# An antibody Fv against a Hyphomicrobiales DUF1508 protein

The binder covers the exposed face of a helix, and the short loop leading into it, on a DUF1508 domain-containing protein from Hyphomicrobiales. The helix presents small and nonpolar side chains, then a histidine, a glutamate and a basic pair.

Target sequence: MVPDQNCVEFIFQREGAAKPMYKFEIYQDKAGEFRFRFKASNGETMFVSEGYKAKASAIHAIESIKRNSPGADTVDLSTMTA

Starting Fv: VH: QVQLVESGGGVVQPGRSLRLSCAASGFTFSGYSMHWVRQTPDRGLEWVAIIYSYSGLTFYADSVKGRFTISRDNYKNTLYLQMNSLRAEDTAVYFCAREGSSDDSDGYIEYWGQGTLVTVSS VL: DIQMTQSPSTLSASVGDRVTITCRASQSISDNLAWYQQKPGKAPKLLIYKASTLQTGVPSRFSGSGSGTEFTLTISGLQPDDFVTYYCLQYYDDYTFGQGTKVEIK

Binder residues carry VH or VL and are numbered sequentially along each chain; unprefixed residues belong to the target. All structures and binding effects are model predictions, and experiments might show otherwise. Each round is compared with the reference, the best design so far.

## Round 1: VH S53F + VL Y92R

VH S53, in CDR-H2, hydrogen-bonds to E63, and VL Y92, in CDR-L3, rests against A54. With both replaced, predicted affinity is higher, and this becomes the reference.

The pose shifts. VH F53 lies across H60, E63, S64 and R67. VL R92 touches F34 and hydrogen-bonds to Q28 and the backbones of G32 and K55. VH D106 gains A56 and S57, while VH L57 loses I59. Broader helix coverage and added polar contacts probably help, though their shares cannot be separated.

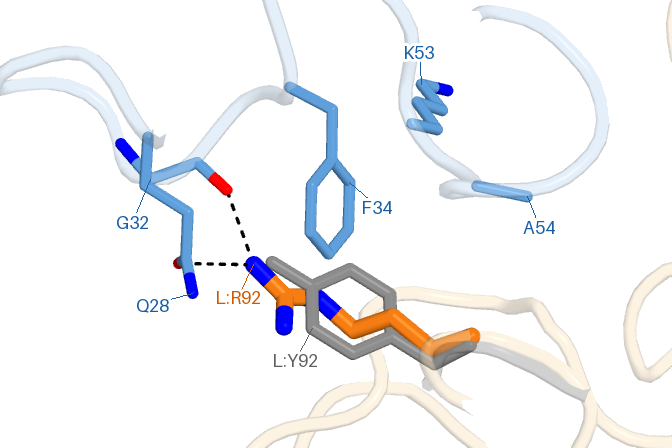
VL Y92R near Q28, G32, F34, K53 and A54, with the old binder overlaid on the new pose (old side chain gray, new orange, target blue). Only one of the repeated predictions is pictured each time, with dashes for its possible hydrogen bonds; the discussion ignores those that don't recur across predictions.

## Round 2: VH S30D + VH S55K

VH S30 bonds to R67 through its backbone, and VH S55 hydrogen-bonds to E63. The variant is predicted to bind far more weakly.

No reliable pose emerges. Lysine might complement E63, but it would also bring positive charge near K66 and R67, and may not fit the serine's space.

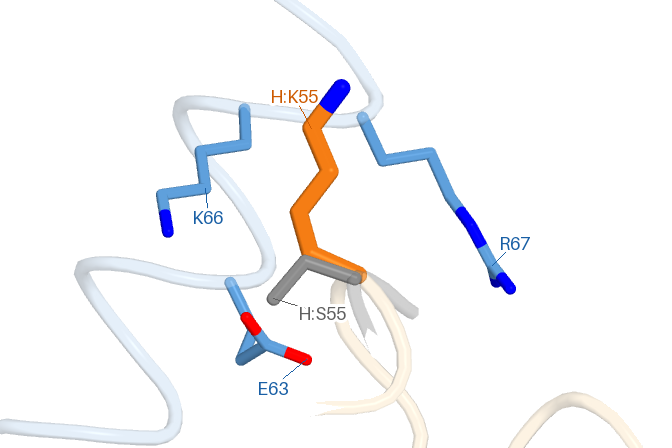
VH S55K overlaid on the reference pose beside E63, K66 and R67.

## Round 3: VH G31D + VH E110L + VL D93N

VH G31 grazes R67, VH E110 has no lasting target contact, and VL D93 touches F34 and forms a salt bridge with K55. Predicted binding is stronger, so all three replacements enter the reference.

VH D31 forms a salt bridge with R67. VL N93 keeps F34 and hydrogen-bonds to K55, whose salt bridge passes to VL D94. VH L110 stays off the target, and VH D106 loosens its hold. The likely gain is a charge pair at R67 without losing the one at K55.

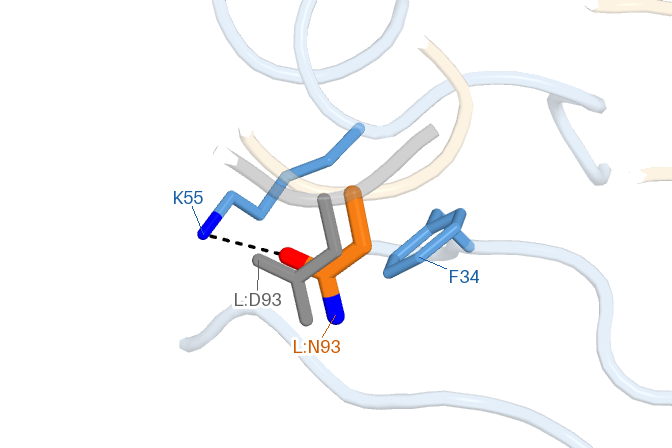
VL D93N with F34 and K55.

## Round 4: VH S33Y + VH L57I + VL S30E

These positions make only light contact: VH S33 with H60, VH L57 with I59 and E63, and VL S30 with K53. Predicted affinity is much lower.

VH Y33 adds hydrogen bonds to the backbones of A56 and H60, and VH I57 remains peripheral. VL E30 sits near the like-charged E33, and VL R92 no longer lies against K53. Repulsion may outweigh the new contacts.

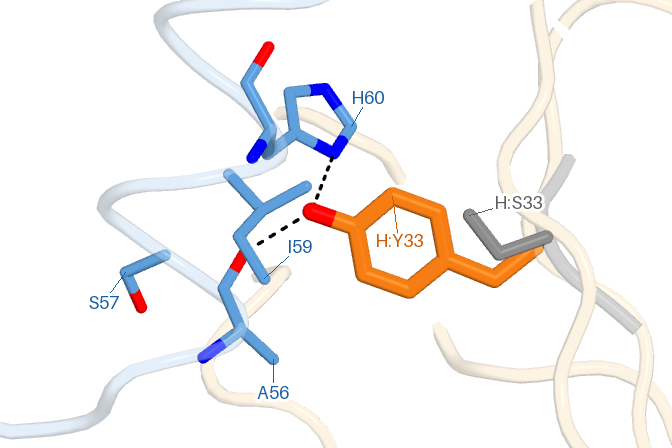
VH S33Y among A56, S57, I59 and H60.

## Round 5: VH F53S + VL R92W + VL N93L

VH F53 covers the helix, while VL R92 and VL N93 touch F34 and hydrogen-bond around K53 and K55. The result is a far poorer predicted binder.

The model cannot place it with confidence. Losing helix coverage and the polar side chains of CDR-L3 together is a plausible cause.

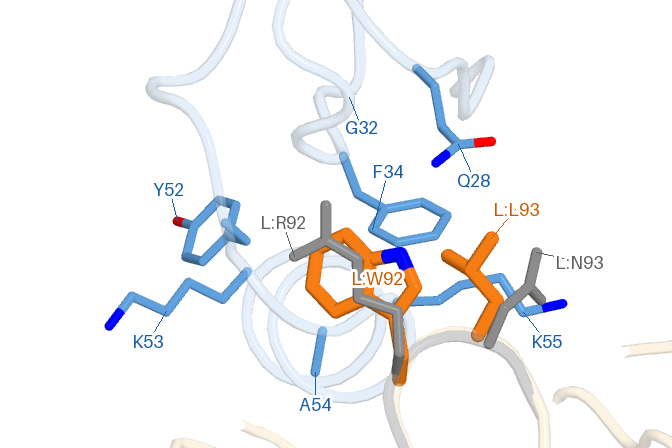
VL R92W + VL N93L overlaid on the reference pose near G32, F34, K53 and K55.

## Round 6: VH Y52W + VL S30K + VL Y91R

VH Y52 sits against A56, I59 and E63; VL S30 brushes K53, and VL Y91 brushes A54. The combination is computed to be highly unfavorable.

Its pose is uncertain. Tryptophan may crowd the helix, and the new positive charges would approach an already lysine-rich patch.

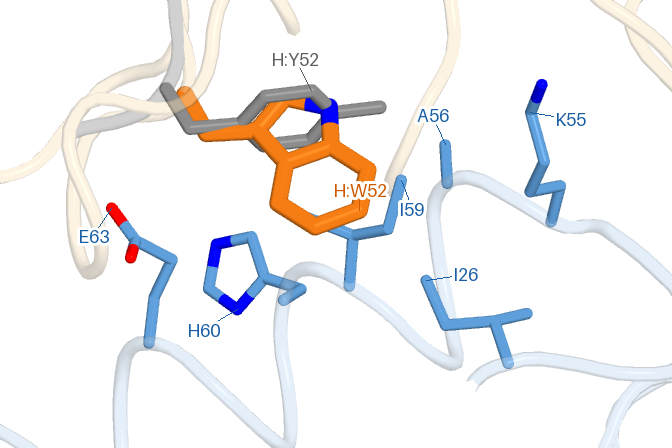
VH Y52W overlaid on the reference pose by A56, I59, H60 and E63.

## Round 7: VH F53N + VH S105T + VH D106Q

VH F53 spans H60 to R67, whereas VH S105 and VH D106, in CDR-H3, skim the region around S57. Predicted binding is much weaker.

VH T105 gains H60 and a backbone hydrogen bond to S57, and VH Q106 stays marginal. VH N53 only grazes the helix, suggesting that a short polar side chain cannot stand in for the ring.

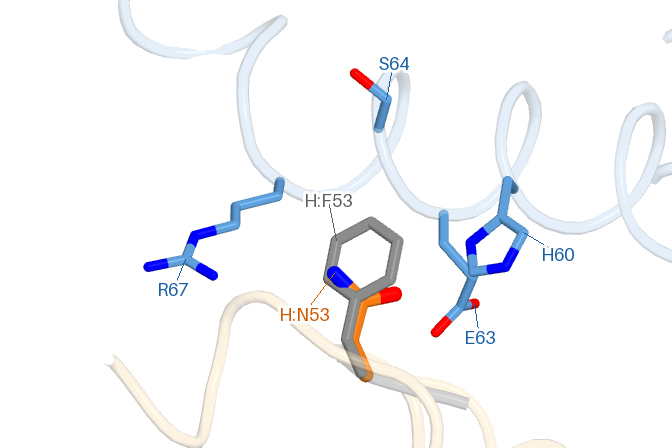
VH F53N facing H60, E63, S64 and R67.

## Round 8: VH Y52D + VH S102T

VH Y52 covers A56, I59 and E63, and VH S102 just reaches H60. Predicted affinity is far lower.

There is no dependable pose. Aspartate would probably leave nonpolar surface uncovered while placing negative charge near E63.

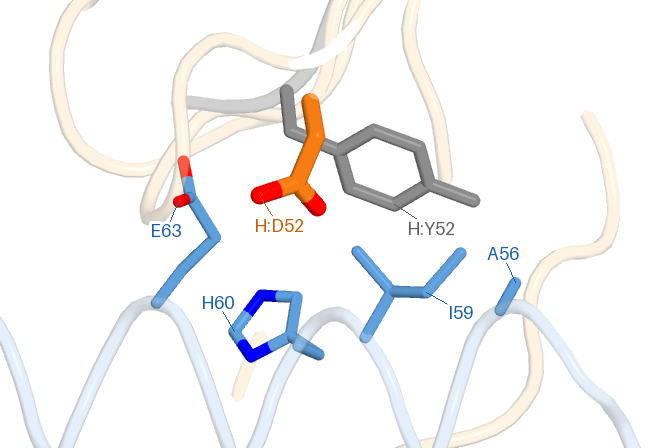
VH Y52D overlaid on the reference pose by A56, I59, H60 and E63.

## Round 9: VH Y54S + VH L57M + VL D94Q

VH Y54 lies along E63, K66 and R67, VH L57 skirts I59 and E63, and VL D94 pairs with K55. This design is predicted to bind much more weakly.

Its placement is unresolved. Removing an aromatic contact and a salt bridge at opposite ends of the interface likely costs too much.

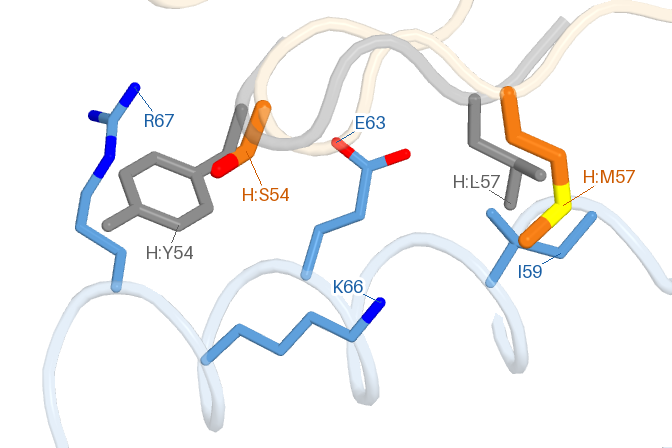
VH Y54S + VH L57M with I59, E63, K66 and R67.

## Round 10: VH D31G + VL R92L

VH D31 pairs with R67, and VL R92 hydrogen-bonds to the backbones of G32, K53 and K55. Predicted binding is weaker.

VH G31 cannot form the salt bridge. VL L92 keeps F34 and the backbone bond to K55, but loses the bonds to G32 and K53. VL N93 and VL D94 also lose their polar links to K55, so arginine may help organize this loop.

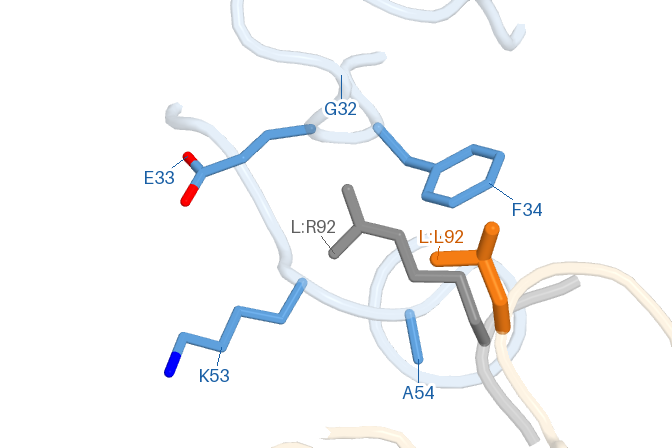
VL R92L near G32, E33, F34, K53 and A54.

## Round 11: VH S33A + VH F53M

VH S33 lightly touches H60, and VH F53 covers H60, E63, S64 and R67. Predicted affinity is essentially unchanged, and the reference stays.

VH A33 has no persistent contact, while VH M53 still rests on H60 and E63. Position 53 of VH seems to need nonpolar bulk more than aromaticity.

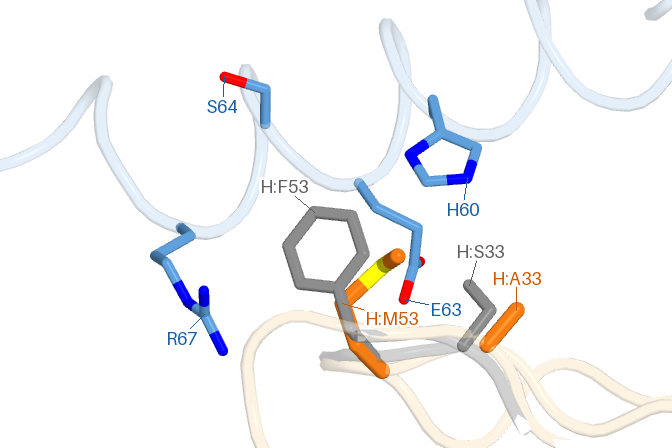
VH F53M + VH S33A with H60, E63, S64 and R67.

## Round 12: VH L57V + VL N32S

VH L57 is at the fringe of I59 and E63, and VL N32 sits against K53 and A54. Shortening both gives a much poorer predicted binder.

The model settles on no pose. Losing VL N32's reach may matter, but the contacts do not explain so large a drop.

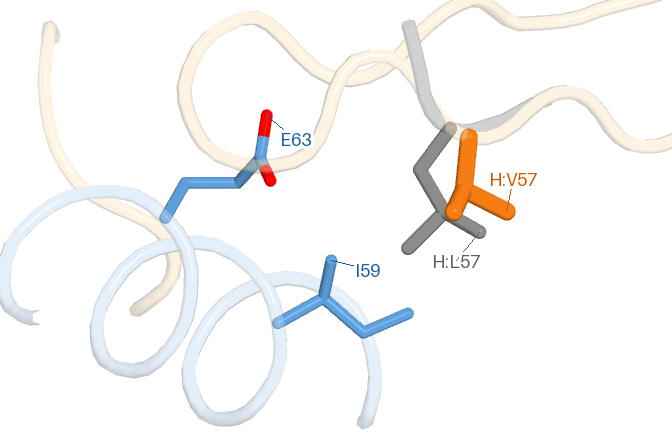
VH L57V overlaid on the reference pose near I59 and E63.

## Round 13: VH Y52F + VH F59L

Both old rings touch I59, and VH Y52 also meets A56 and E63. The pair is computed to be unfavorable.

VH F52 keeps those contacts and adds H60, but VH L59 only brushes K55 and I59, and VH S55 loses a hydrogen bond to K66. Thinner coverage of I59 is a likely cause, although the missing hydroxyl could contribute.

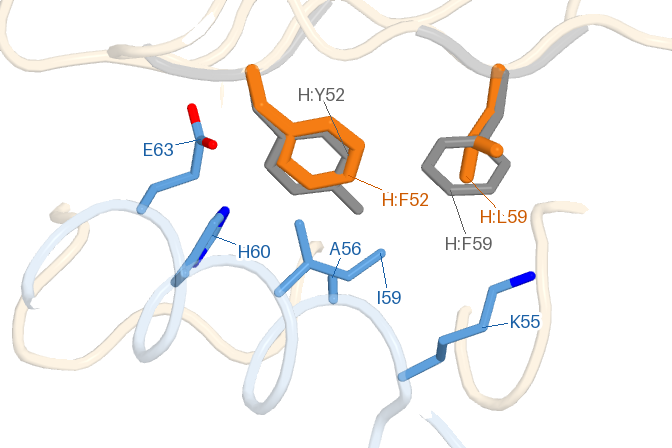
VH Y52F + VH F59L around K55, A56, I59, H60 and E63.

## Round 14: VL D31Y + VL N93E

VL D31 forms a salt bridge with K53, and VL N93 touches F34 and hydrogen-bonds to K55. Predicted binding is far weaker.

No trustworthy pose results. Aspartate at VL 93 paired with K55 earlier, so the lost K53 bridge or glutamate's length is a likelier cause than its charge.

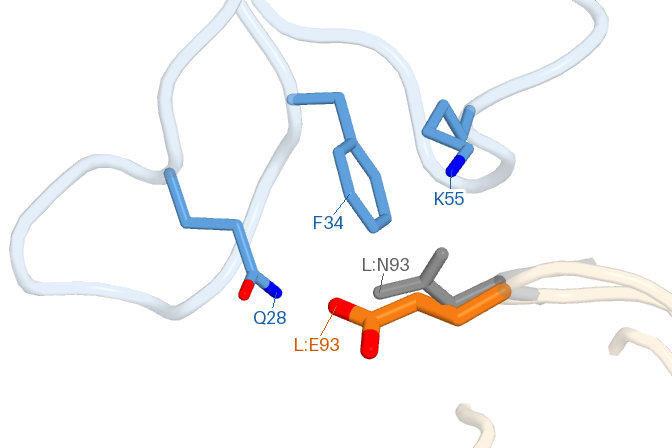
VL N93E overlaid on the reference pose near Q28, F34 and K55.

## Round 15: VH D31E + VH F53K + VH S55H

VH D31 pairs with R67, VH F53 covers the helix, and VH S55 hydrogen-bonds to E63 and K66. The variant is predicted to bind far more weakly.

VH E31 makes no steady contact despite keeping the charge, and VH K53 retains only H60. VH H55 still bonds to E63, but VH S30 and VH Y54 lose backbone hydrogen bonds. The fit here appears to depend on side-chain length and shape.

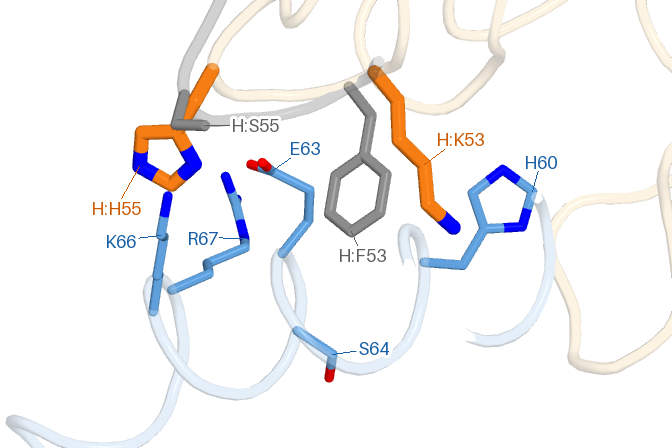
VH S55H + VH F53K with H60, E63, S64, K66 and R67.

## Round 16: VH D31S + VH Y54D + VL S30T

VH D31 pairs with R67, VH Y54 lies along E63, K66 and R67, and VL S30 grazes K53. Predicted affinity is much lower.

VH D54 takes over the R67 salt bridge, but both it and VH S55 lose hold of K66. VH S31 and VL T30 make only faint contact. Relocating the charge apparently does not compensate for the ring.

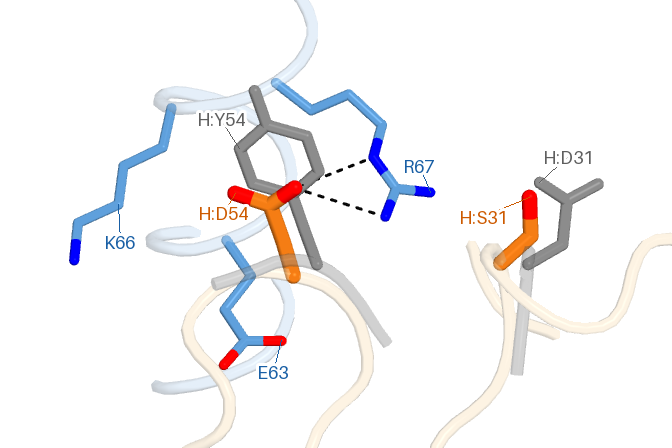
VH Y54D + VH D31S with E63, K66 and R67.

## The final design

The best design is that of round 3, carrying VH G31D + VH S53F + VH E110L + VL Y92R + VL D93N. It is predicted to bind far more tightly than the starting Fv, with moderate confidence in the interface.

Final Fv: VH: QVQLVESGGGVVQPGRSLRLSCAASGFTFSDYSMHWVRQTPDRGLEWVAIIYFYSGLTFYADSVKGRFTISRDNYKNTLYLQMNSLRAEDTAVYFCAREGSSDDSDGYILYWGQGTLVTVSS VL: DIQMTQSPSTLSASVGDRVTITCRASQSISDNLAWYQQKPGKAPKLLIYKASTLQTGVPSRFSGSGSGTEFTLTISGLQPDDFVTYYCLQYRNDYTFGQGTKVEIK

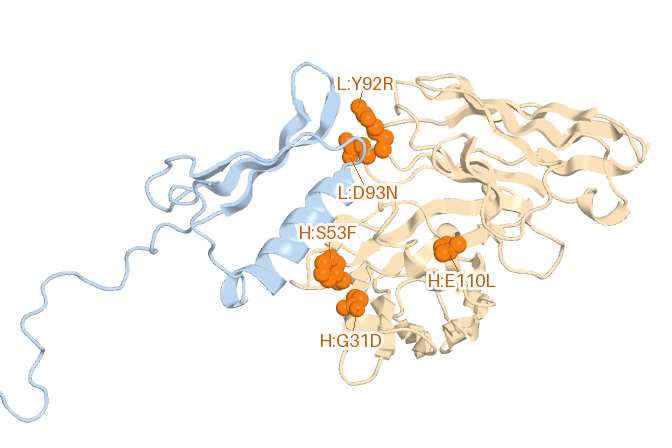
The final complex, target pale blue and binder pale orange, with side chains that differ from the start as orange spheres.

## What this target wants

Every round combines replacements, so individual preferences are inferences. Along the helix, the predictions favor aromatics at VH 52, 54 and 59, covering A56, I59, E63, K66 and R67, and phenylalanine or methionine at VH 53 over H60. Short polar side chains complete the fit: VH S55 at E63 and K66, and VH D31 at R67. VH E99, never varied, hydrogen-bonds to H60.

Around F34, K53 and K55, the predictions favor VL R92 and VL N93 for hydrogen bonds, VL N32 for close contact, and aspartates at VL 31 and 94 for the lysines.

They disfavor trading the CDR-H2 rings for small or charged residues, enlarging VH 52 or 55, removing or lengthening the salt-bridging aspartates, and placing an acid near E33. Even the peripheral VH L57 and VL S30 are best left alone, since every variant that changes them has much lower predicted affinity.